The target is an AB hydrolase-1 domain-containing protein from the Microgenomates group. Its binding site is made mostly of loops and helices, with aromatic side chains set among charged and polar ones.

Target sequence: MKKVAFVIPGFGYSPKREEYQAIGGFFRQKGIKPIYVEVKWKYSIISDNVSEFIKLFNHTKADRKYVLGFSFGAMIAYLSAAQEKVDALILCSLSPYFSEDLPDIKDSWKKYVGKKRLKDFEQISNNKLASKINSETYLLFGTKEGSEVKKRVKGTYNSLKNNKHLISLAGVKHNLTDERYLKEVEKIIDQLC

Starting design, a helical minibinder of 63 residues: STEEKRIILLAMIAFAEAYVDRYGDSHGDIELDELRGLVRQADDDDELRPLYKGLLKIIREVI

Modelled complex:
């Protein structure tokens, strides 16, 4: 049985970063081949990122396909799992940039992100897409993360039908390099079939 | 050089991150993480310049 896991980094990051390499190591120790997703961040919108990932996902031959994403990478993972059969979905600190979240986002961030990305975010509903996700889903967040991230993570948990798990990381910020974060991710990966 | 400017930007982000960690709100935390990723990937001064401007905006909102 061939098992692969896609590791999708946060916005602007390379999957070669130590935290993603560590997660890949956790998968490898379980006999799951890690695939480090290289996202083309420059001049792209989330729809482009999802489309390119789905091409990679469908081109990859395996009996089991797991997807893990951090922050913006968790958004890519969520949107992809609404379109493709993902055997387990691990959403680390899911970013709050779905259409339902945008009213709460600071004007300075909207200006920084730009009109094209903002319009694309406006087209994606977390609540509407939740019904299309049948994957076993793990949602992680740190208790010291911003209220918008925590609200988004909890909202996603509530919107998913079943086969879902919510993991609160005491004292942890929006920081995948935190040892406490990585220990919990390892624990989840150790439980995958 | 571009690399010298990258090092300076990464240092400024680290400083802002420490400030946000101690006194700031959570929006600054995720924005700084995203900005760091872009600074690491930038190829030249033309790509770094808007990131510097973005960092200044975040700093003004947090400080």
């Amino acid at each position: 049985m061939k098992k692969v896991a896609f590791v999708i980094p946060g916005f602007g990051y390379s999957p070669k970063r130590e935290e993603y390499q560590a997660i890949g190591g956790f998968f490898r120790q379980k006999g799951i081949k890690p695939i480090y997703v290289e996202v083309k961040w420059k001049y792209s919108i989330i729809s482009d990122n999802v489309s390119e990932f789905i091409k990679l996902f469908n081109h990859t031959k395996a009996d089991r396909k797991y997807v893990l994403g951090f922050s913006f990478g968790a958004m890519i993972a969520y949107l992809s799992a609404a379109q493709e059969k993902v055997d387990a979905l691990i959403l680390c600190s899911l970013s709050p940039y779905f259409s339902e979240d945008l009213p709460d986002i600071k004007d300075s961030w909207k200006k920084y992100v730009g009109k094209k990305r903002l319009k694309d975010f406006e087209q994606i509903s977390n609540n509407k897409l939740a019904s299309k996700i049948n994957s076993e889903t793990y949602l992680l967040f740190g208790t010291k993360e911003g209220s918008e991230v925590k609200k988004r993570v909890k909202g996603t948990y509530n919107s998913l039908k079943n086969n879902k798990h919510l993991i609160s990381l005491a004292g942890v910020k929006h920081n995948l390099t935190d040892e406490r974060y990585l220990k919990e991710v390892e624990k989840i990966i150790d439980q995958l079939c | 050089s571009t690399e010298e400017k990258r090092i300076i930007l990464l240092a400024m982000i680290a400083f802002a991150e420490a400030y946000v960690d101690r006194y700031g709100d959570s929006h600054g935390d995720i924005e700084l993480d995203e900005l760091r990723g872009l600074v690491r990937q930038a190829d030249d001064d033309d790509e770094l310049r808007p990131l510097y401007k973005g960092l200044l905006k975040i700093i003004r909102e947090v400080i």

All structures and binding effects here are model predictions, and experiments might show something different. Each variant edits the binder and is compared with the parent, the best design up to that point.

## Variant 1

Introducing p.Asp29Asn and p.Glu61Lys is predicted to lower binding. In the parent, Asp29 in helix 2 hydrogen-bonds to the backbone of target His174, and Glu61 in helix 3 to target Ser108. The variant has no reliably modelled binding position, and the effects of removing the two acids cannot be separated. The starting design remains the parent.

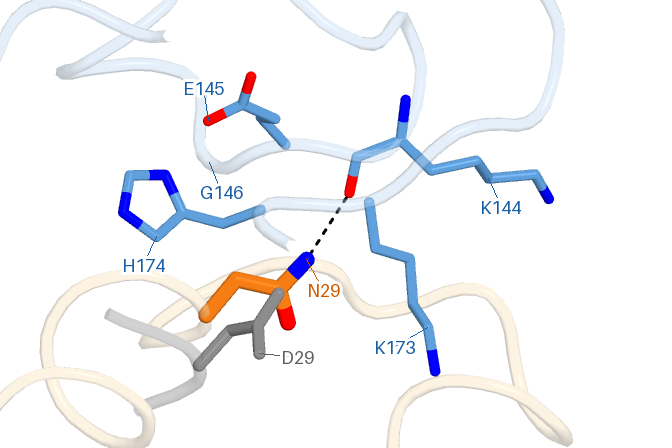
The p.Asp29Asn edit, with the old side chain gray, the new one orange, and target residues including Gly146 and His174 blue. The close-ups each come from a single predicted structure, whose polar contacts are dashed; the text goes by what most predictions agree on, which may be fewer bonds.

## Variant 2

The predicted affinity conferred by p.Arg40Tyr exceeds that of the parent. Binder Arg40, in helix 2, holds a positive charge close to target Arg17. Tyrosine instead hydrogen-bonds to that arginine and rests against both it and target Tyr13. Trading repulsion for favorable contact probably explains the gain, despite some contacts lost elsewhere. The edit is carried forward.

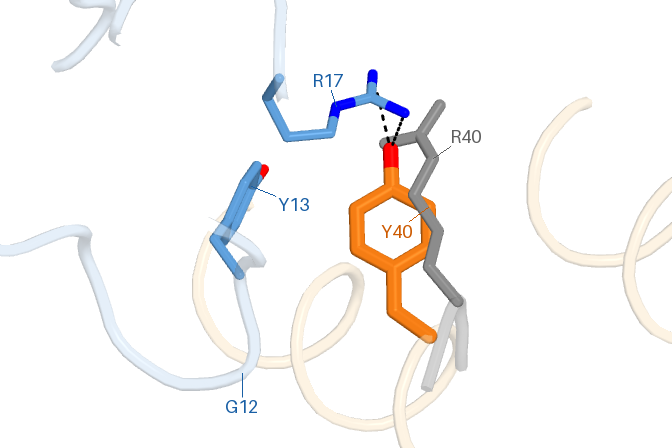
The p.Arg40Tyr edit beside target Gly12, Tyr13 and Arg17.

## Variant 3

Once p.Asp29Thr and p.Gln41Tyr are made, the binder is expected to grip far more loosely than the parent does. Both original helix 2 residues hydrogen-bond to the target backbone, binder Asp29 at His174 and binder Gln41 at Gly12. Such bonds depend on reach and angle, which either replacement could upset, but no dependable complex emerges. Both edits are dropped.

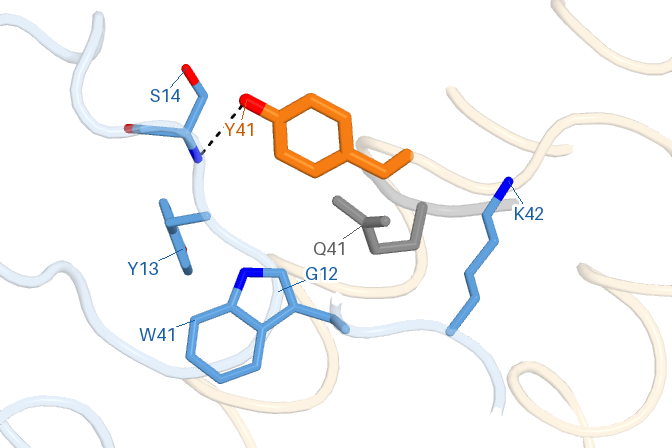
The p.Gln41Tyr edit with target Gly12, Trp41 and Lys42.

## Variant 4

With p.Val20Trp, p.Leu38Tyr and p.Glu61Tyr in place, computed binding falls. Binder position 20, in helix 1, makes no consistent target contact before or after. In helix 2, Tyr38 keeps leucine's packing against target Phe11 and Tyr112, adding hydrogen bonds to the target's Tyr112 backbone and Arg117. However, binder Tyr61 gives up target Lys106 and Ser108, and binder Gln41 loses its bond to target Gly12. The losses may outweigh the new bonds, and the parent stays.

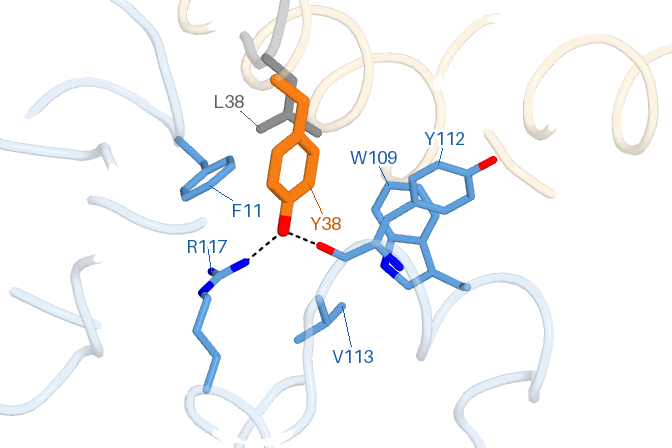
The p.Leu38Tyr edit among target Phe11, Tyr112 and Arg117.

## Variant 5

Bearing p.Asp33Glu and p.Leu35Phe, the binder is predicted to bind far less strongly. In the parent's helix 2, Asp33 hydrogen-bonds to target Tyr13 and touches target His174, while Leu35 lies against target Tyr112. Both replacements are larger, but the variant's placement is too uncertain to establish crowding. Neither is kept.

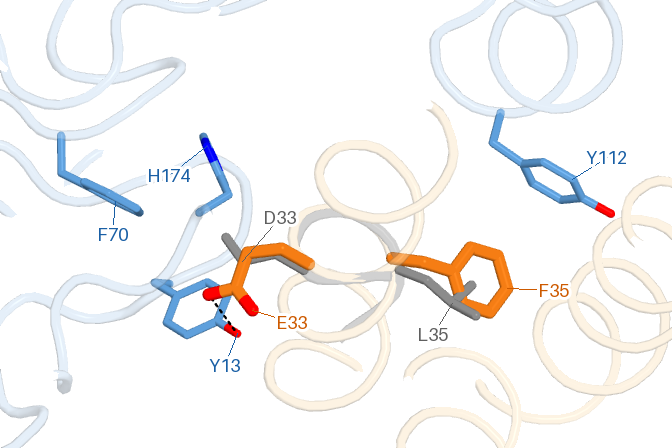
The p.Asp33Glu and p.Leu35Phe edits with target Tyr13, Tyr112 and His174.

## Variant 6

Introducing p.Leu35Pro, p.Gln41Asp and p.Glu61Gln is expected to lower binding sharply. The parent uses these positions to reach target Tyr112, Gly12 and Ser108, respectively, whereas the variant finds no convincing fit. Proline may distort helix 2, and aspartate is shorter than glutamine and lacks its hydrogen-bond donor, though neither effect is isolated. The parent is unchanged.

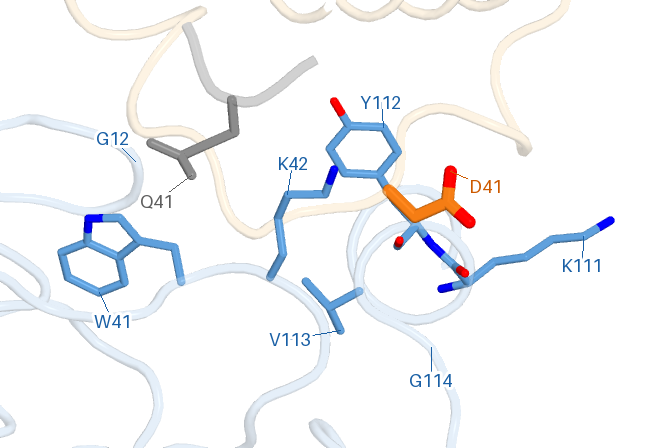
The p.Gln41Asp edit overlaid on the parent's pose, with target Gly12, Trp41 and Lys42.

## Variant 7

The modelled affinity conferred by p.Gln41Leu and p.Glu61Lys trails the parent's by a wide margin. Leucine cannot reproduce the side-chain bond from binder Gln41 to the backbone of target Gly12, and lysine puts a positive charge where the parent meets target Lys106. Either could matter, but there is no trustworthy complex to inspect. Both edits are discarded.

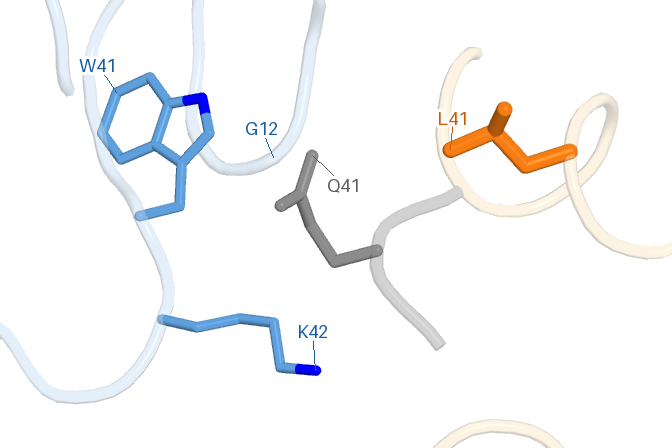
The p.Gln41Leu edit overlaid on the parent's pose, beside target Gly12, Trp41 and Lys42.

## Variant 8

Once p.Gly37Gln is made, the binder is predicted to grip far more loosely. Binder Gly37, in helix 2, only grazes target Phe11, Gly12 and Tyr13, yet this single edit leaves the binding position unresolved. The helix probably passes too close to that loop to fit a long side chain. Glycine stays.

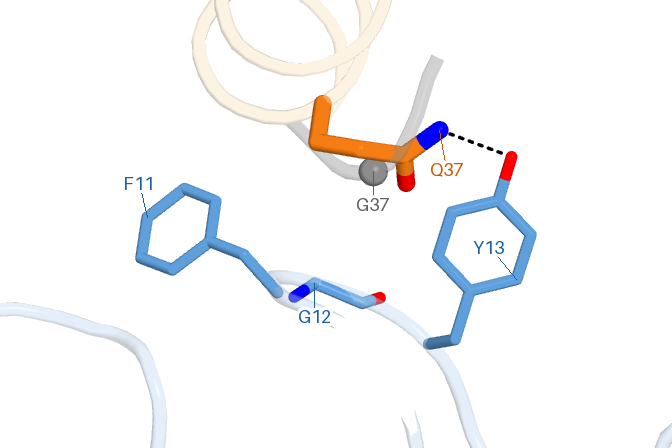
The p.Gly37Gln edit with target Phe11, Gly12 and Tyr13.

## Variant 9

With p.Glu34Pro, p.Leu35Tyr and p.Gln41Phe in place, computed binding falls steeply. The parent's Glu34 hydrogen-bonds to target Tyr97 and Trp109. Proline removes that capacity and may bend helix 2, while phenylalanine lacks the amide that bonds to target Gly12. The variant cannot be placed reliably, so each edit's share is unknown. None is retained.

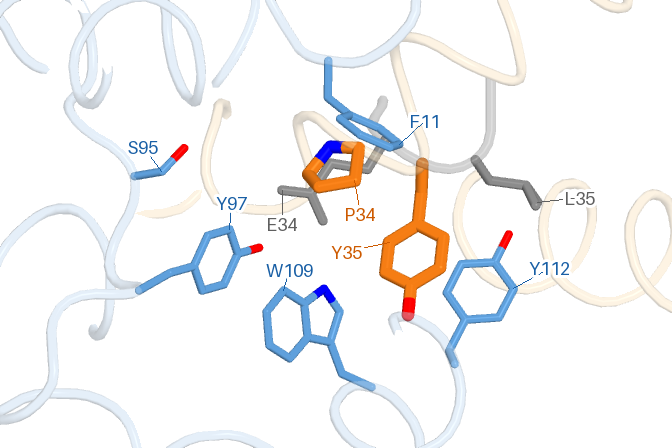
The p.Glu34Pro and p.Leu35Tyr edits overlaid on the parent's pose, with target Tyr97, Trp109 and Tyr112.

## Variant 10

Bearing p.Glu31Tyr, the binder is expected to bind with about unchanged strength. Binder Glu31, in helix 2, sits near the like charge of target Glu148. Tyrosine hydrogen-bonds to that glutamate and packs against target Lys106 and Trp109. These contacts look favorable and do not explain the level result. The edit is not adopted here.

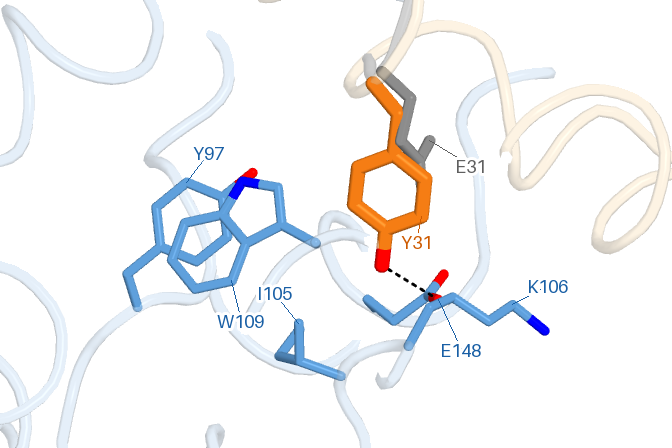
The p.Glu31Tyr edit among target Lys106, Trp109 and Glu148.

## Variant 11

Introducing p.Ile30Phe, p.Glu31Tyr and p.Lys53Gln is predicted to raise binding. In helix 2, binder Ile30 touches target Val149 and His174; phenylalanine keeps both and also reaches target Ser95, Pro96 and Tyr97. Binder Tyr31 again bonds to target Glu148, while Gln53 in helix 3 just brushes target Tyr112, where lysine has no lasting contact.

Since p.Glu31Tyr alone is about neutral, fuller packing by the phenyl ring is a plausible source of the gain, although the edits may cooperate. All three are carried forward.

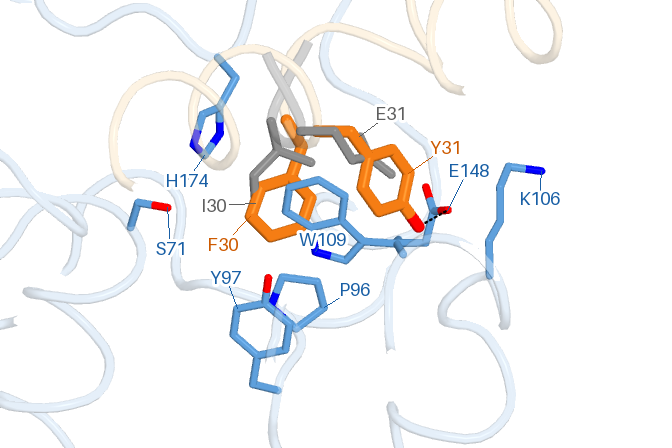
The p.Ile30Phe and p.Glu31Tyr edits with target Pro96, Tyr97, Trp109, Glu148 and His174.

## Variant 12

The computed affinity conferred by p.His27Glu and p.Lys57Asp exceeds that of the parent. In the binder's loop, His27 only skims the target, whereas Glu27 hydrogen-bonds to the backbone and side chain of target Ser147, albeit near the like charge of target Glu148.

In helix 3, binder Lys57 rests on target Ser108; Asp57 instead forms a salt bridge with target Lys111 and a hydrogen bond with target Tyr112. An acid seems suited to this lysine-bearing helix, but either edit could supply the gain. Both join the parent.

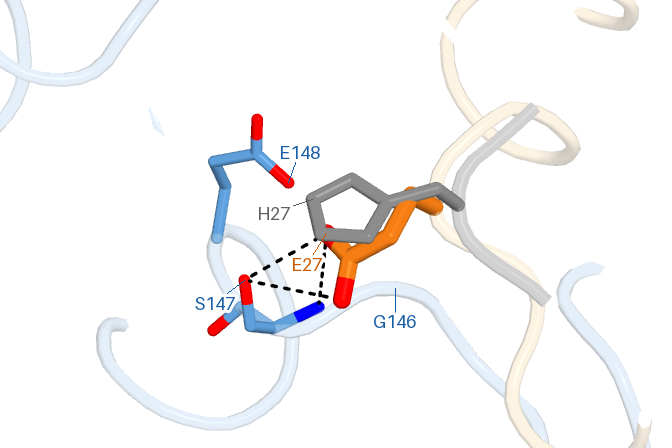
The p.His27Glu edit beside target Gly146, Ser147 and Glu148.

## Variant 13

Once p.Asp29Gln, p.Leu35His and p.Gly54Tyr are made, the modelled grip is far looser. The parent's Asp29 now bonds to the backbones of target Gly146 and His174, its Leu35 lies on target Trp109, and the backbone of its Gly54, in helix 3, bonds to target Tyr112. Altered bulk or polarity could disturb any of these, and no credible arrangement emerges to say which. The parent stands.

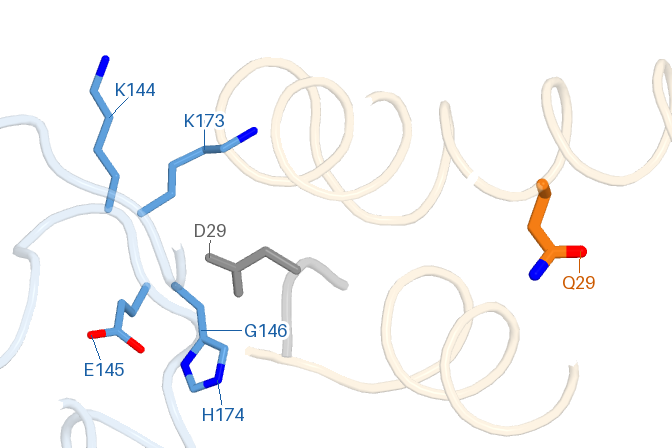
The p.Asp29Gln edit overlaid on the parent's pose, with target Gly146, Lys173 and His174.

## Variant 14

With p.Leu35His alone in place, predicted binding falls sharply. Binder Leu35 offers a nonpolar surface to target Trp109, and the more polar histidine probably suits that environment poorly, though its contacts cannot be modelled reliably. This edit could suffice to explain variant 13, without showing that the other edits there are harmless. Leucine stays.

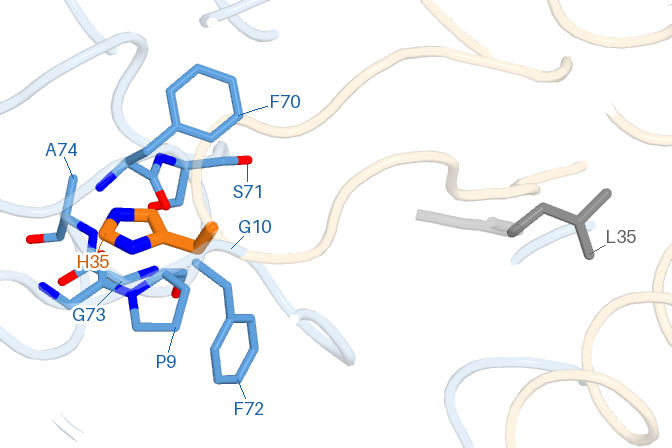
The p.Leu35His edit overlaid on the parent's pose, with target residues including Phe70, Ser71 and Phe72.

## Variant 15

Bearing p.Phe30Val, p.Leu35Phe and p.Glu61Asp, the binder is expected to bind less strongly. Binder Val30 keeps target Val149 and His174 but loses Ser95, Pro96 and Tyr97. Binder Phe35 packs against target Trp109 and Tyr112, and binder Asp61 still bonds to target Ser108. Reduced packing at position 30 is the likeliest cause, though it is not tested alone. The edits are dropped.

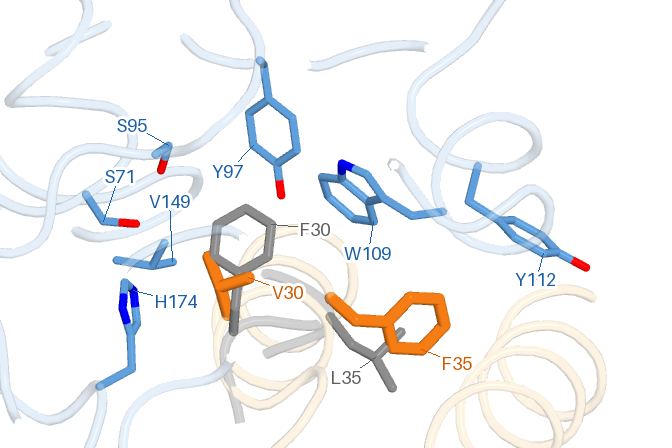
The p.Phe30Val and p.Leu35Phe edits with target Tyr97, Trp109, Tyr112 and Val149.

## Variant 16

Introducing p.Phe30Ser, p.Ile58Ser and p.Glu61Asp is predicted to lower binding greatly. Small polar serines replace both the ring of binder Phe30 and binder Ile58, which leans on target Trp109 from helix 3; the acid facing target Ser108 is also shortened. Lost hydrophobic packing is a reasonable explanation, but the variant has no well-defined bound position. The parent is retained.

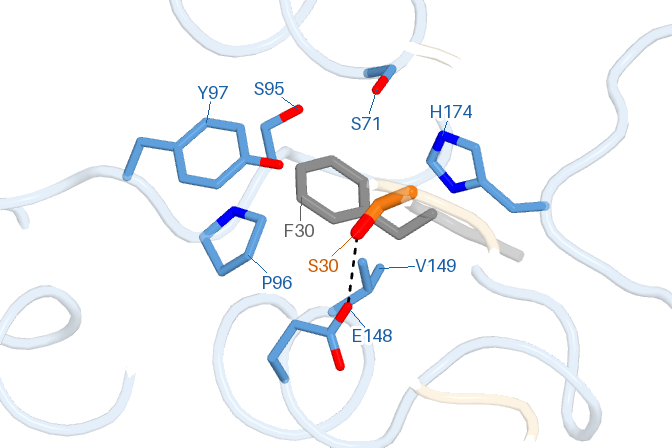
The p.Phe30Ser edit among target Ser95, Pro96, Tyr97, Val149 and His174.

## The design and its interface

The best design is variant 12, predicted to bind far better than the start. It carries p.His27Glu, p.Ile30Phe, p.Glu31Tyr, p.Arg40Tyr, p.Lys53Gln and p.Lys57Asp.

Final sequence: STEEKRIILLAMIAFAEAYVDRYGDSEGDFYLDELRGLVYQADDDDELRPLYQGLLDIIREVI

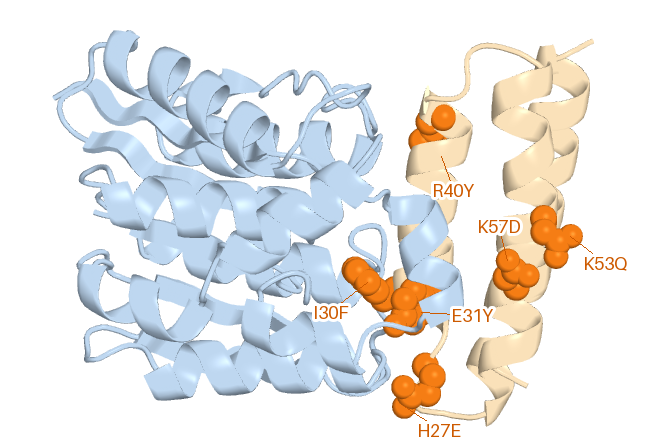
The final complex, with the target pale blue, the binder pale orange, and side chains that differ from the start as orange spheres.

The predictions favor an interface carried by binder helix 2, with Phe30 filling the space by target Pro96 and Tyr97, Tyr40 against target Tyr13 and Arg17, and nonpolar Leu35 and Leu38 joining helix 3's Ile58 on target Trp109. Binder Tyr31 fits beside target Glu148 but brings no clear gain alone.

Around this packing, the favored binder keeps Asp29 and Gln41 for bonds to the target backbone, Asp33 and Glu34 for target Tyr13 and Tyr97, and Glu61 for target Ser108. It adds Glu27 facing target Ser147 and Asp57 facing target Lys111. Support for these polar positions comes only from combined edits.

The predictions argue against a positive charge at binder position 40, histidine at 35 and a long side chain in place of Gly37. Less directly, they also disfavor small residues at 30, proline within helix 2, and replacing the amide of Gln41.